Client: The target is a CinA family protein from Streptosporangiaceae, possibly just one domain of it.

Its sequence is: MIALLAGRGETVAVAESLTAGLIGAALTTPPGASAAFTGGVLSYATELKRRLLGVPSDLLEREGAVHPGVAAAMAAGVRELTGATYGLAATGVAGPDPQDGKPVGTVHLAVSGPAGRVWHRDLHLNGTREEIRRCTANEAVDLLRAALEPSPEEHSG

My starting design, a 67-residue minibinder, is: MRFGRWILMPPRDAEELARMLAEYDPDNPPLQVPYEGRILLLVAERNVELGDRLARRYPGAEISASR

Predicted starting complex, target first:
Amino acid sequence: MIALLAGRGETVAVAESLTAGLIGAALTTPPGASAAFTGGVLSYATELKRRLLGVPSDLLEREGAVHPGVAAAMAAGVRELTGATYGLAATGVAGPDPQDGKPVGTVHLAVSGPAGRVWHRDLHLNGTREEIRRCTANEAVDLLRAALEPSPEEHSG
Amino acid sequence: MRFGRWILMPPRDAEELARMLAEYDPDNPPLQVPYEGRILLLVAERNVELGDRLARRYPGAEISASR
Repeated sequence: MIALLAGRGETVAVAESLTAGLIGAALTTPPGASAAFTGGVLSYATELKRRLLGVPSDLLEREGAVHPGVAAAMAAGVRELTGATYGLAATGVAGPDPQDGKPVGTVHLAVSGPAGRVWHRDLHLNGTREEIRRCTANEAVDLLRAALEPSPEEHSG
Repeated sequence: MRFGRWILMPPRDAEELARMLAEYDPDNPPLQVPYEGRILLLVAERNVELGDRLARRYPGAEISASR
């Protein structure tokens, strides 16, 4: 993953909520990550999604923090904040209790790239809190990989 | 970039509206997010007024209007 971005001269930043740093950790496990990974934001508190990443306040008020539009705005926000080529975001419900009217295991992932392009993935995960958080991080890295792979339909937006 | 409003619309309509907004302000394009068979269109804060006006041309559009 990181080698592909570095070979393209491209970078990624992360906006994490439920994963609280696990996505950044997963991306930086391979050696040489500093060539492509710029950093990110742990927007764990809902207000920090608005304040740091520019997520629309009326969306957060109506739908809460666990929503596909929130994930997309977080990804775009961290991309803009860091100057990275891509922003990668996750928000969801790790449990043990439901949140924002959403059941445990509800997760929204997004990648924001150049020219307003967005890749999106919804998850409905089962398991413990730790299992949900770890699976979310793995799926987030997989979504970034999918966004970078050549495909006429995926690249056309 | 800050987003001030979202509009929920059918995919073809969202693509058309997104194109118009991006042509108007290429530095602040809207984001298109798939949601339950429709598109959530996230409109840049500076373009909310234009976005709302254009969206009213689409009978299937749901604008976040109570704010």

What is the site like?

Consultant: It spans helical stretches of the target, including D58, L59, R62, P68, G69, A72, A73 and A76, with loop residues such as G54, P56, H67 and G116 and the strand residues V118 and H120. The structures and binding outcomes here are in silico predictions from a model's view of the interface, not measurements. The starting design has no reliably modelled position on the target.

Client: Each step is compared with the best design so far, and each change is in the binder. What does A65S do?

Consultant: Predicted binding is essentially unchanged. Serine adds a hydroxyl to a loop, but neither version docks convincingly, so there are no contacts to interpret. The starting design stays.

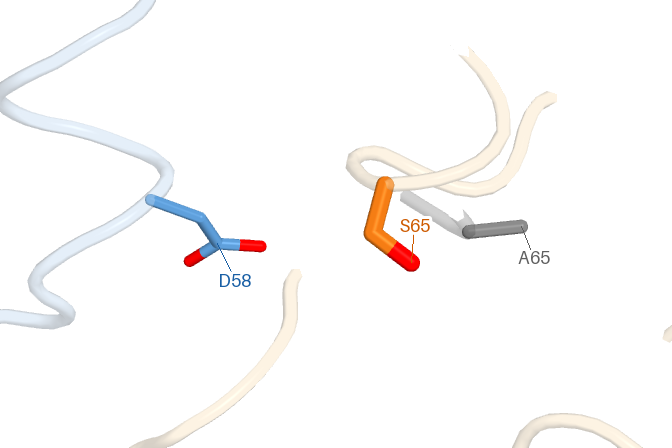
A65S near target D58, with the old side chain in gray, the new one in orange and target residues in blue. Dashes in these pictures mark polar contacts in a single prediction; some don't hold up in repeat predictions, and the text doesn't count them.

Client: What about V33W, in the second strand?

Consultant: It is predicted to impair binding and is dropped. Tryptophan is much bulkier than valine and may be hard to accommodate, though with both placements uncertain, no particular clash can be blamed.

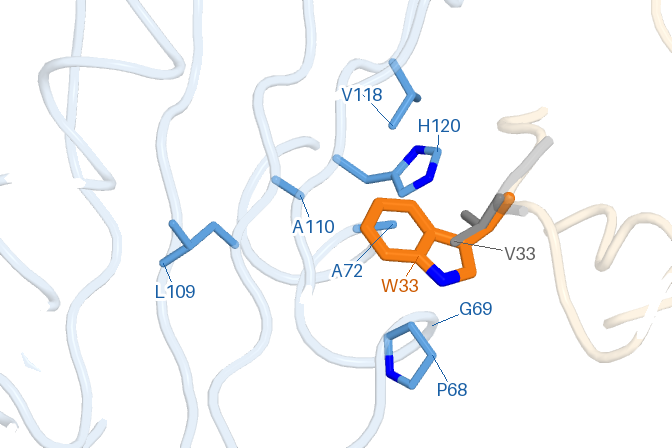
V33W with nearby target residues, including P68, A72, V118 and H120.

Client: And V33Y at the same position?

Consultant: Tyrosine also underperforms in silico, again without a dependable placement. Both aromatics fare worse than valine, which suggests that this position prefers a compact side chain. V33 stays.

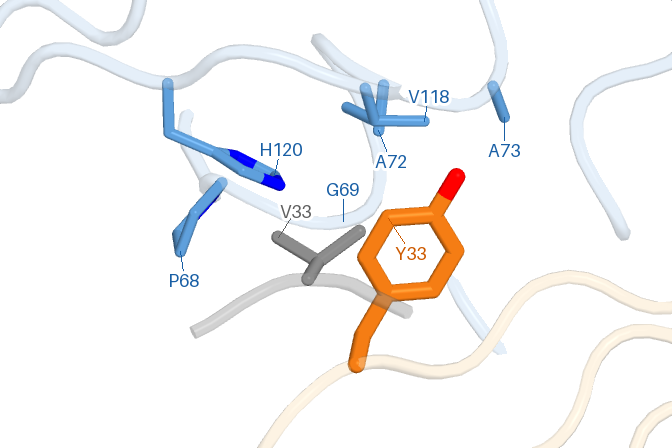
V33Y with nearby target residues, including P68, G69, V118 and H120.

Client: How does R67Q fare, at the binder's C-terminus?

Consultant: Predicted binding stays about level. Glutamine removes the side chain's positive charge while remaining polar, but the binder is unsettled either way, so this says little about the charge's value. R67 is retained.

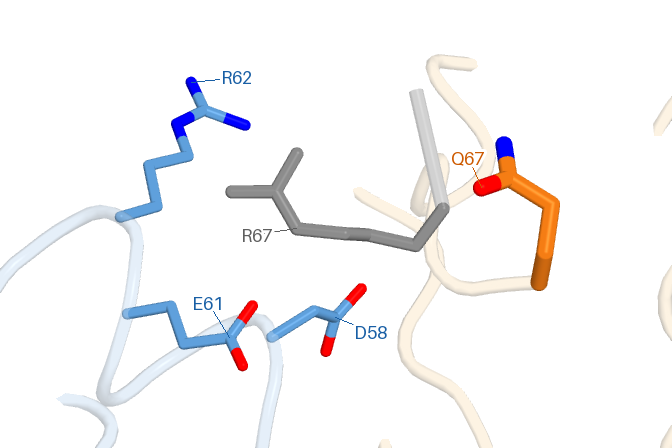
R67Q beside target D58, E61 and R62.

Client: What happens with P30A?

Consultant: It is predicted to leave binding much as it is. Alanine should loosen the loop that proline constrains, yet the binder still finds no clear position. The change is not kept.

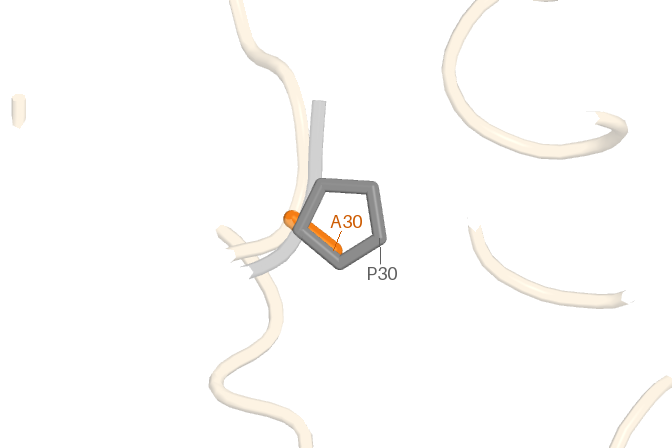
P30A, with no target residue close enough to be drawn.

Client: And F3A, in the N-terminal loop?

Consultant: That is predicted to improve binding. With phenylalanine there is no trustworthy pose; with alanine the binder settles, and A3 rests against target P56. A methyl group suits the nonpolar ring of proline, and I infer that its small size lets the loop lie in a position the larger ring disfavors. The F3A variant becomes the best design so far.

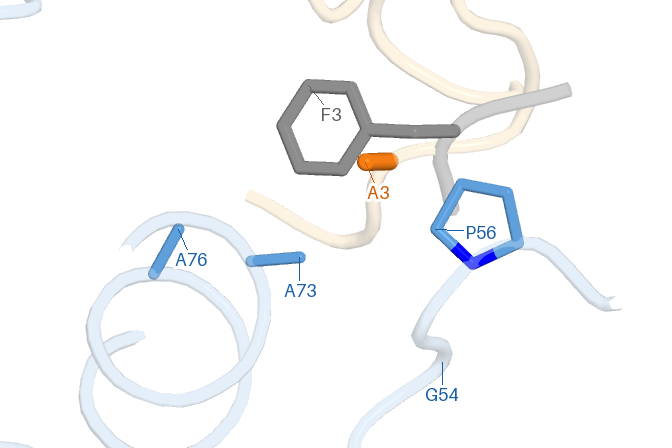
F3A with target G54, P56, A73 and A76.

Client: On that background, what does P29K do?

Consultant: It is predicted to destabilize the complex. Binder P29 lies against target G116, and with lysine the docking becomes uncertain. Glycine offers exposed backbone and no charge to pair with, so a compact, rigid ring plausibly suits it better than a long, charged chain. P29 stays.

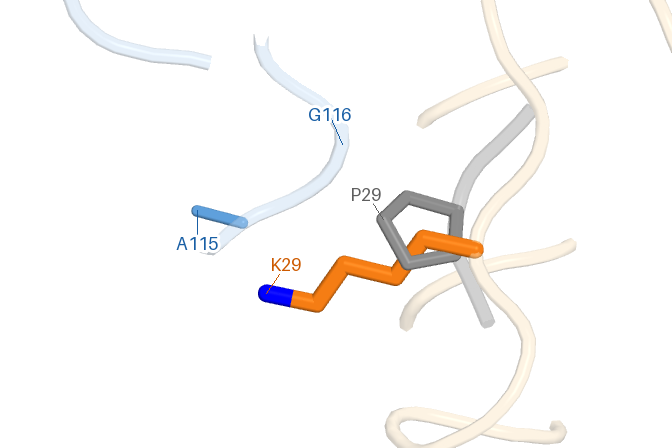
P29K beside target A115 and G116.

Client: How about R2Q?

Consultant: Predicted binding is reduced, so R2 stays too. The arginine leans on target G54, whereas the glutamine variant loses its well-defined placement. Arginine's reach or charge may matter, but that contact does not tell us which.

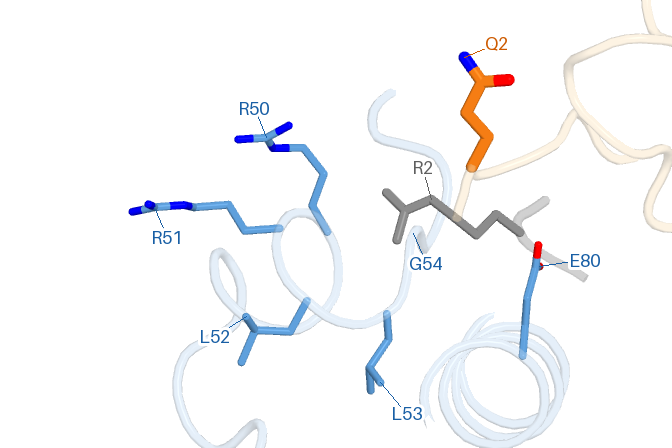
R2Q with nearby target residues, including R50, G54 and E80.

Client: What about W6Y, in the first strand?

Consultant: It is predicted to strengthen binding greatly. Tryptophan contacts target L59 and R62, while tyrosine sits against D58 and L59. The smaller ring keeps the hydrophobic contact with leucine, and its hydroxyl may suit the charged surroundings. Meanwhile, binder M1 loses a backbone hydrogen bond to target E80, and binder E62 loses its salt bridge with target R62, so the contacts only partly explain so large a gain. W6Y joins F3A in the best design so far.

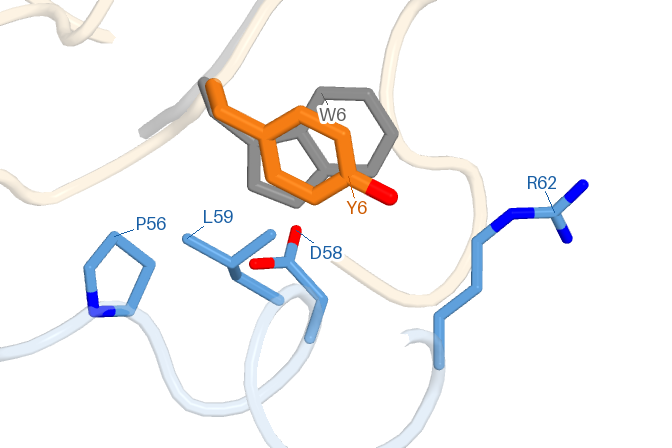
W6Y with target P56, D58, L59 and R62.

Client: What does L40N do in the third strand?

Consultant: It is predicted to weaken binding sharply and is discarded. Binder L40 covers target G69, and with asparagine the binder no longer docks reliably. The side chains are similar in size, so the likely problem is a polar amide in a spot that favors nonpolar packing.

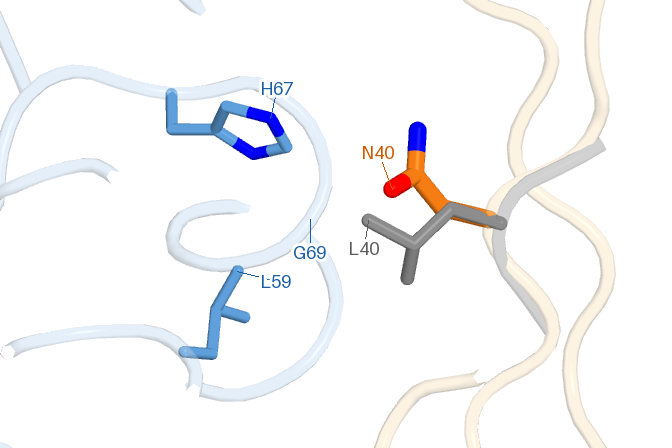
L40N with target L59, H67 and G69.

Client: And R5A, back in the first strand?

Consultant: Predicted binding is improved. R5 forms a salt bridge with target D58, whereas alanine only grazes P56. However, binder R67 now pairs with D58, and Y6 gains a hydrogen bond to target R62. Removing one arginine seems to let another take over the aspartate in a better overall arrangement. The best design so far now carries F3A, R5A and W6Y.

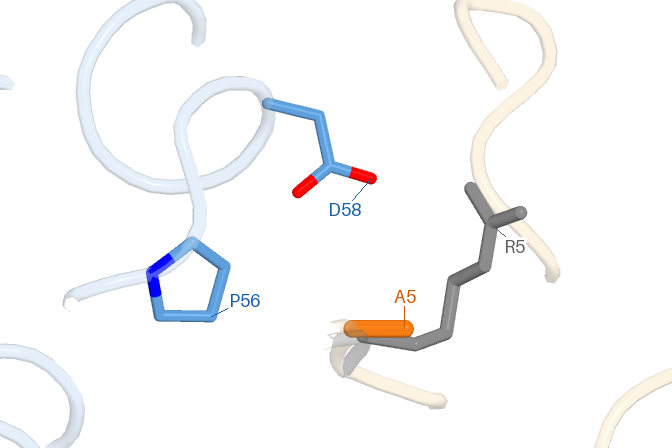
R5A beside target P56 and D58.

Client: What does A65S do on this background?

Consultant: Once more, predicted binding is about unchanged. Neither alanine nor serine makes lasting contact with the target. Binder Y35 gains a hydrogen bond to target H67, but with no evident benefit, and A65 stays.

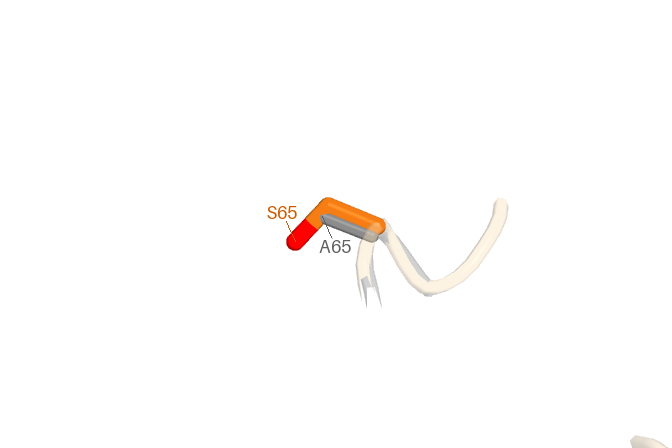
A65S on the updated binder, with no target residue close enough to be drawn.

Client: How does L40V compare?

Consultant: It performs about equally in silico. Leucine sits on target G69, while the shorter valine just brushes H67 and G69. The hydrogen bonds from binder Y6 to target R62 and from binder S64 to target D58 disappear at little apparent cost. Taken with L40N, this suggests that nonpolar character matters more here than exact length. L40 is retained.

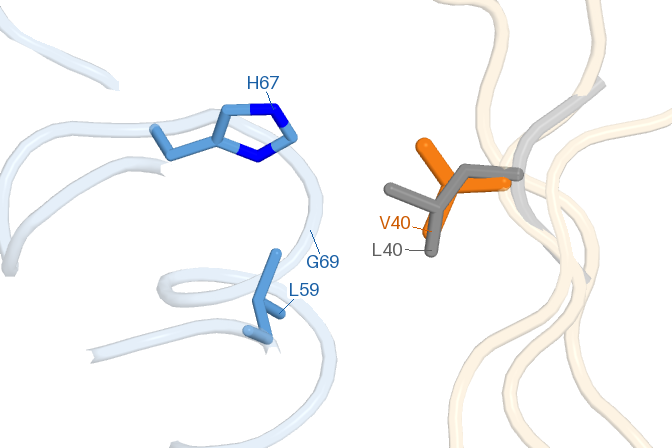
L40V with target L59, H67 and G69.

Client: And L42T, further along that strand?

Consultant: It is predicted to destabilize the complex severely. Binder L42 packs against target A72 and A73, and the threonine variant has no reliable pose. Those alanines form a low, nonpolar patch that leucine can reach and cover. Threonine is both shorter and more polar, and either could be responsible. L42 stays.

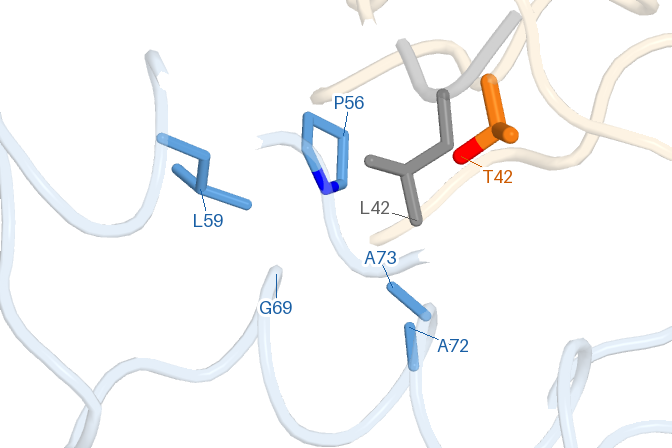
L42T with nearby target residues, including G69, A72 and A73.

Client: What about G51A, in the binder's second helix?

Consultant: It underperforms by a wide margin in silico and is dropped. Neither residue holds a contact with the target, yet the binder's tail rearranges around target D58: S64 loses its packing and R67 its salt bridge, while the backbone of A65 gains a hydrogen bond. The added methyl may disturb the binder's own packing and shift the tail, but that is an indirect inference.

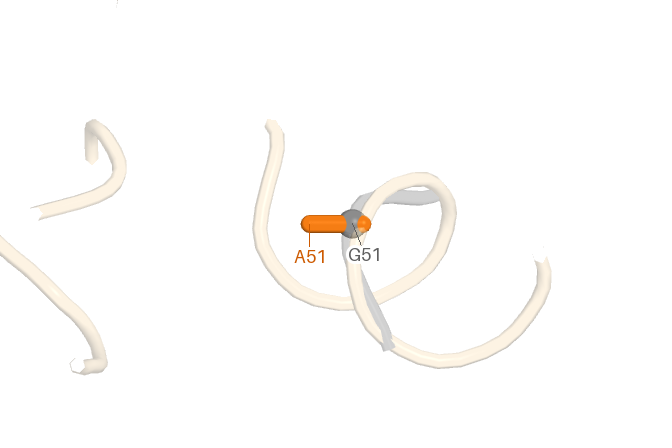
G51A, with no target residue close enough to be drawn.

Client: How does L31Q fare, in the second strand?

Consultant: Predicted binding is greatly reduced. Leucine rests on target G116; glutamine keeps that contact, adds V118 and hydrogen bonds to S112. Elsewhere, though, binder M1 loses its backbone hydrogen bonds with target A76 and G77. The new polar contact may pull the binder out of register, or fail to repay the cost of shielding an amide from water. L31 stays.

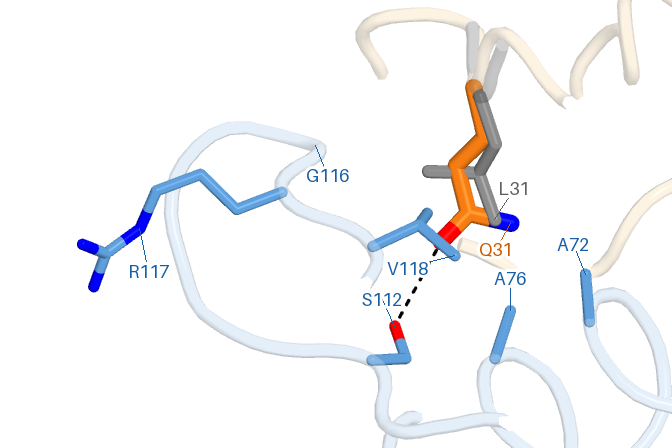
L31Q with nearby target residues, including S112, G116 and V118.

Client: What happens with A3N?

Consultant: It is predicted to impair binding substantially, so it is not kept. Alanine's contact with target P56 gives way to glancing contacts with R50 and G54. Binder R2 gains a salt bridge with target E80, and the backbones of binder G4 and A65 gain hydrogen bonds to target G54 and D58, respectively. But M1 loses its backbone pairing with target A76 and G77, and R67 loses target D58. The larger, polar side chain appears to displace the loop, and the new bonds do not compensate.

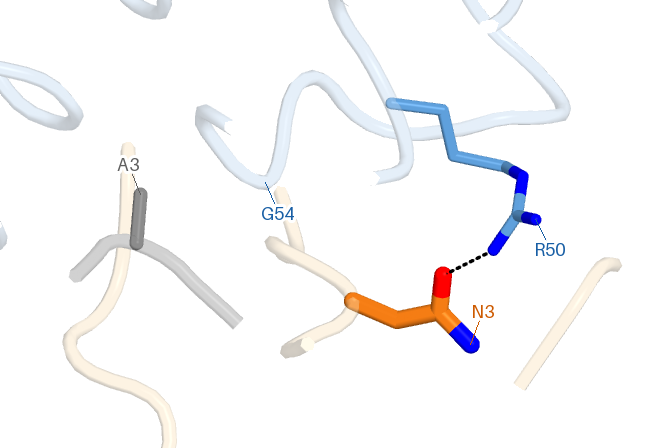
A3N near target R50 and G54, with the old binder laid onto the new pose.

Client: And A3F, restoring the original residue?

Consultant: It too is predicted to weaken binding greatly. Phenylalanine keeps the contact with target P56, reaches A73 and A76, and forms a backbone hydrogen bond with G54. However, binder M1 loses its bond with target G77, and P29 lifts away from target A115 and G116. Binder R2 hydrogen bonds to the backbone of target R50, bringing like charges close together. Since alanine beats both asparagine and phenylalanine, small size is probably what this position needs. A3 stays.

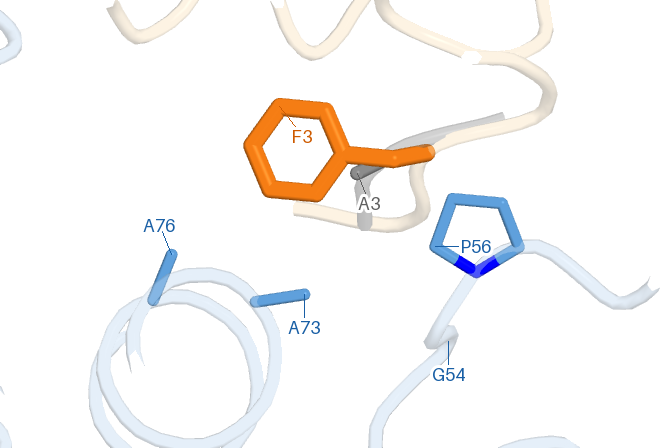
A3F with target G54, P56, A73 and A76.

Client: Which design is best overall?

Consultant: The one carrying F3A, R5A and W6Y. It far outperforms the starting design in silico, and its interface is modelled with confidence.

Its sequence is: MRAGAYILMPPRDAEELARMLAEYDPDNPPLQVPYEGRILLLVAERNVELGDRLARRYPGAEISASR

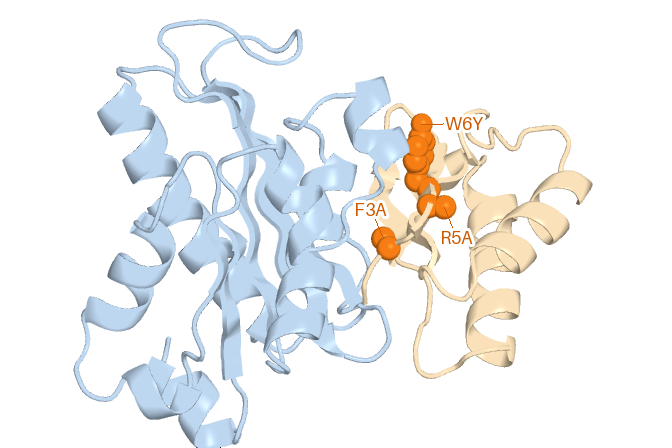
The whole final complex, with the target in pale blue, the binder in pale orange and the side chains that differ from the start as orange spheres.

Client: So what does this target want from a binder?

Consultant: The predictions favor nonpolar side chains over its low-profile surface: binder L42 on target A72 and A73, leucine or valine at 40 near G69, and P29 and L31 on G116. Binder V33 and Y35 meet target P68, with Y35 also on H67 and P34 on H120.

They favor an N-terminal loop that lies close, with the M1 backbone bonded to target A76 and G77, R2 against G54, and a small alanine at 3 on P56. At the charged edge, they favor tyrosine at 6 against target D58, L59 and R62, and alanine at 5, leaving D58 to binder S64 and R67.

They disfavor large aromatics at binder positions 3 and 33, the polar or charged replacements tried at 3, 29, 31, 40 and 42, glutamine at 2, and alanine in place of G51. Extra local contacts are not expected to help when they come at the expense of the binder's fit elsewhere.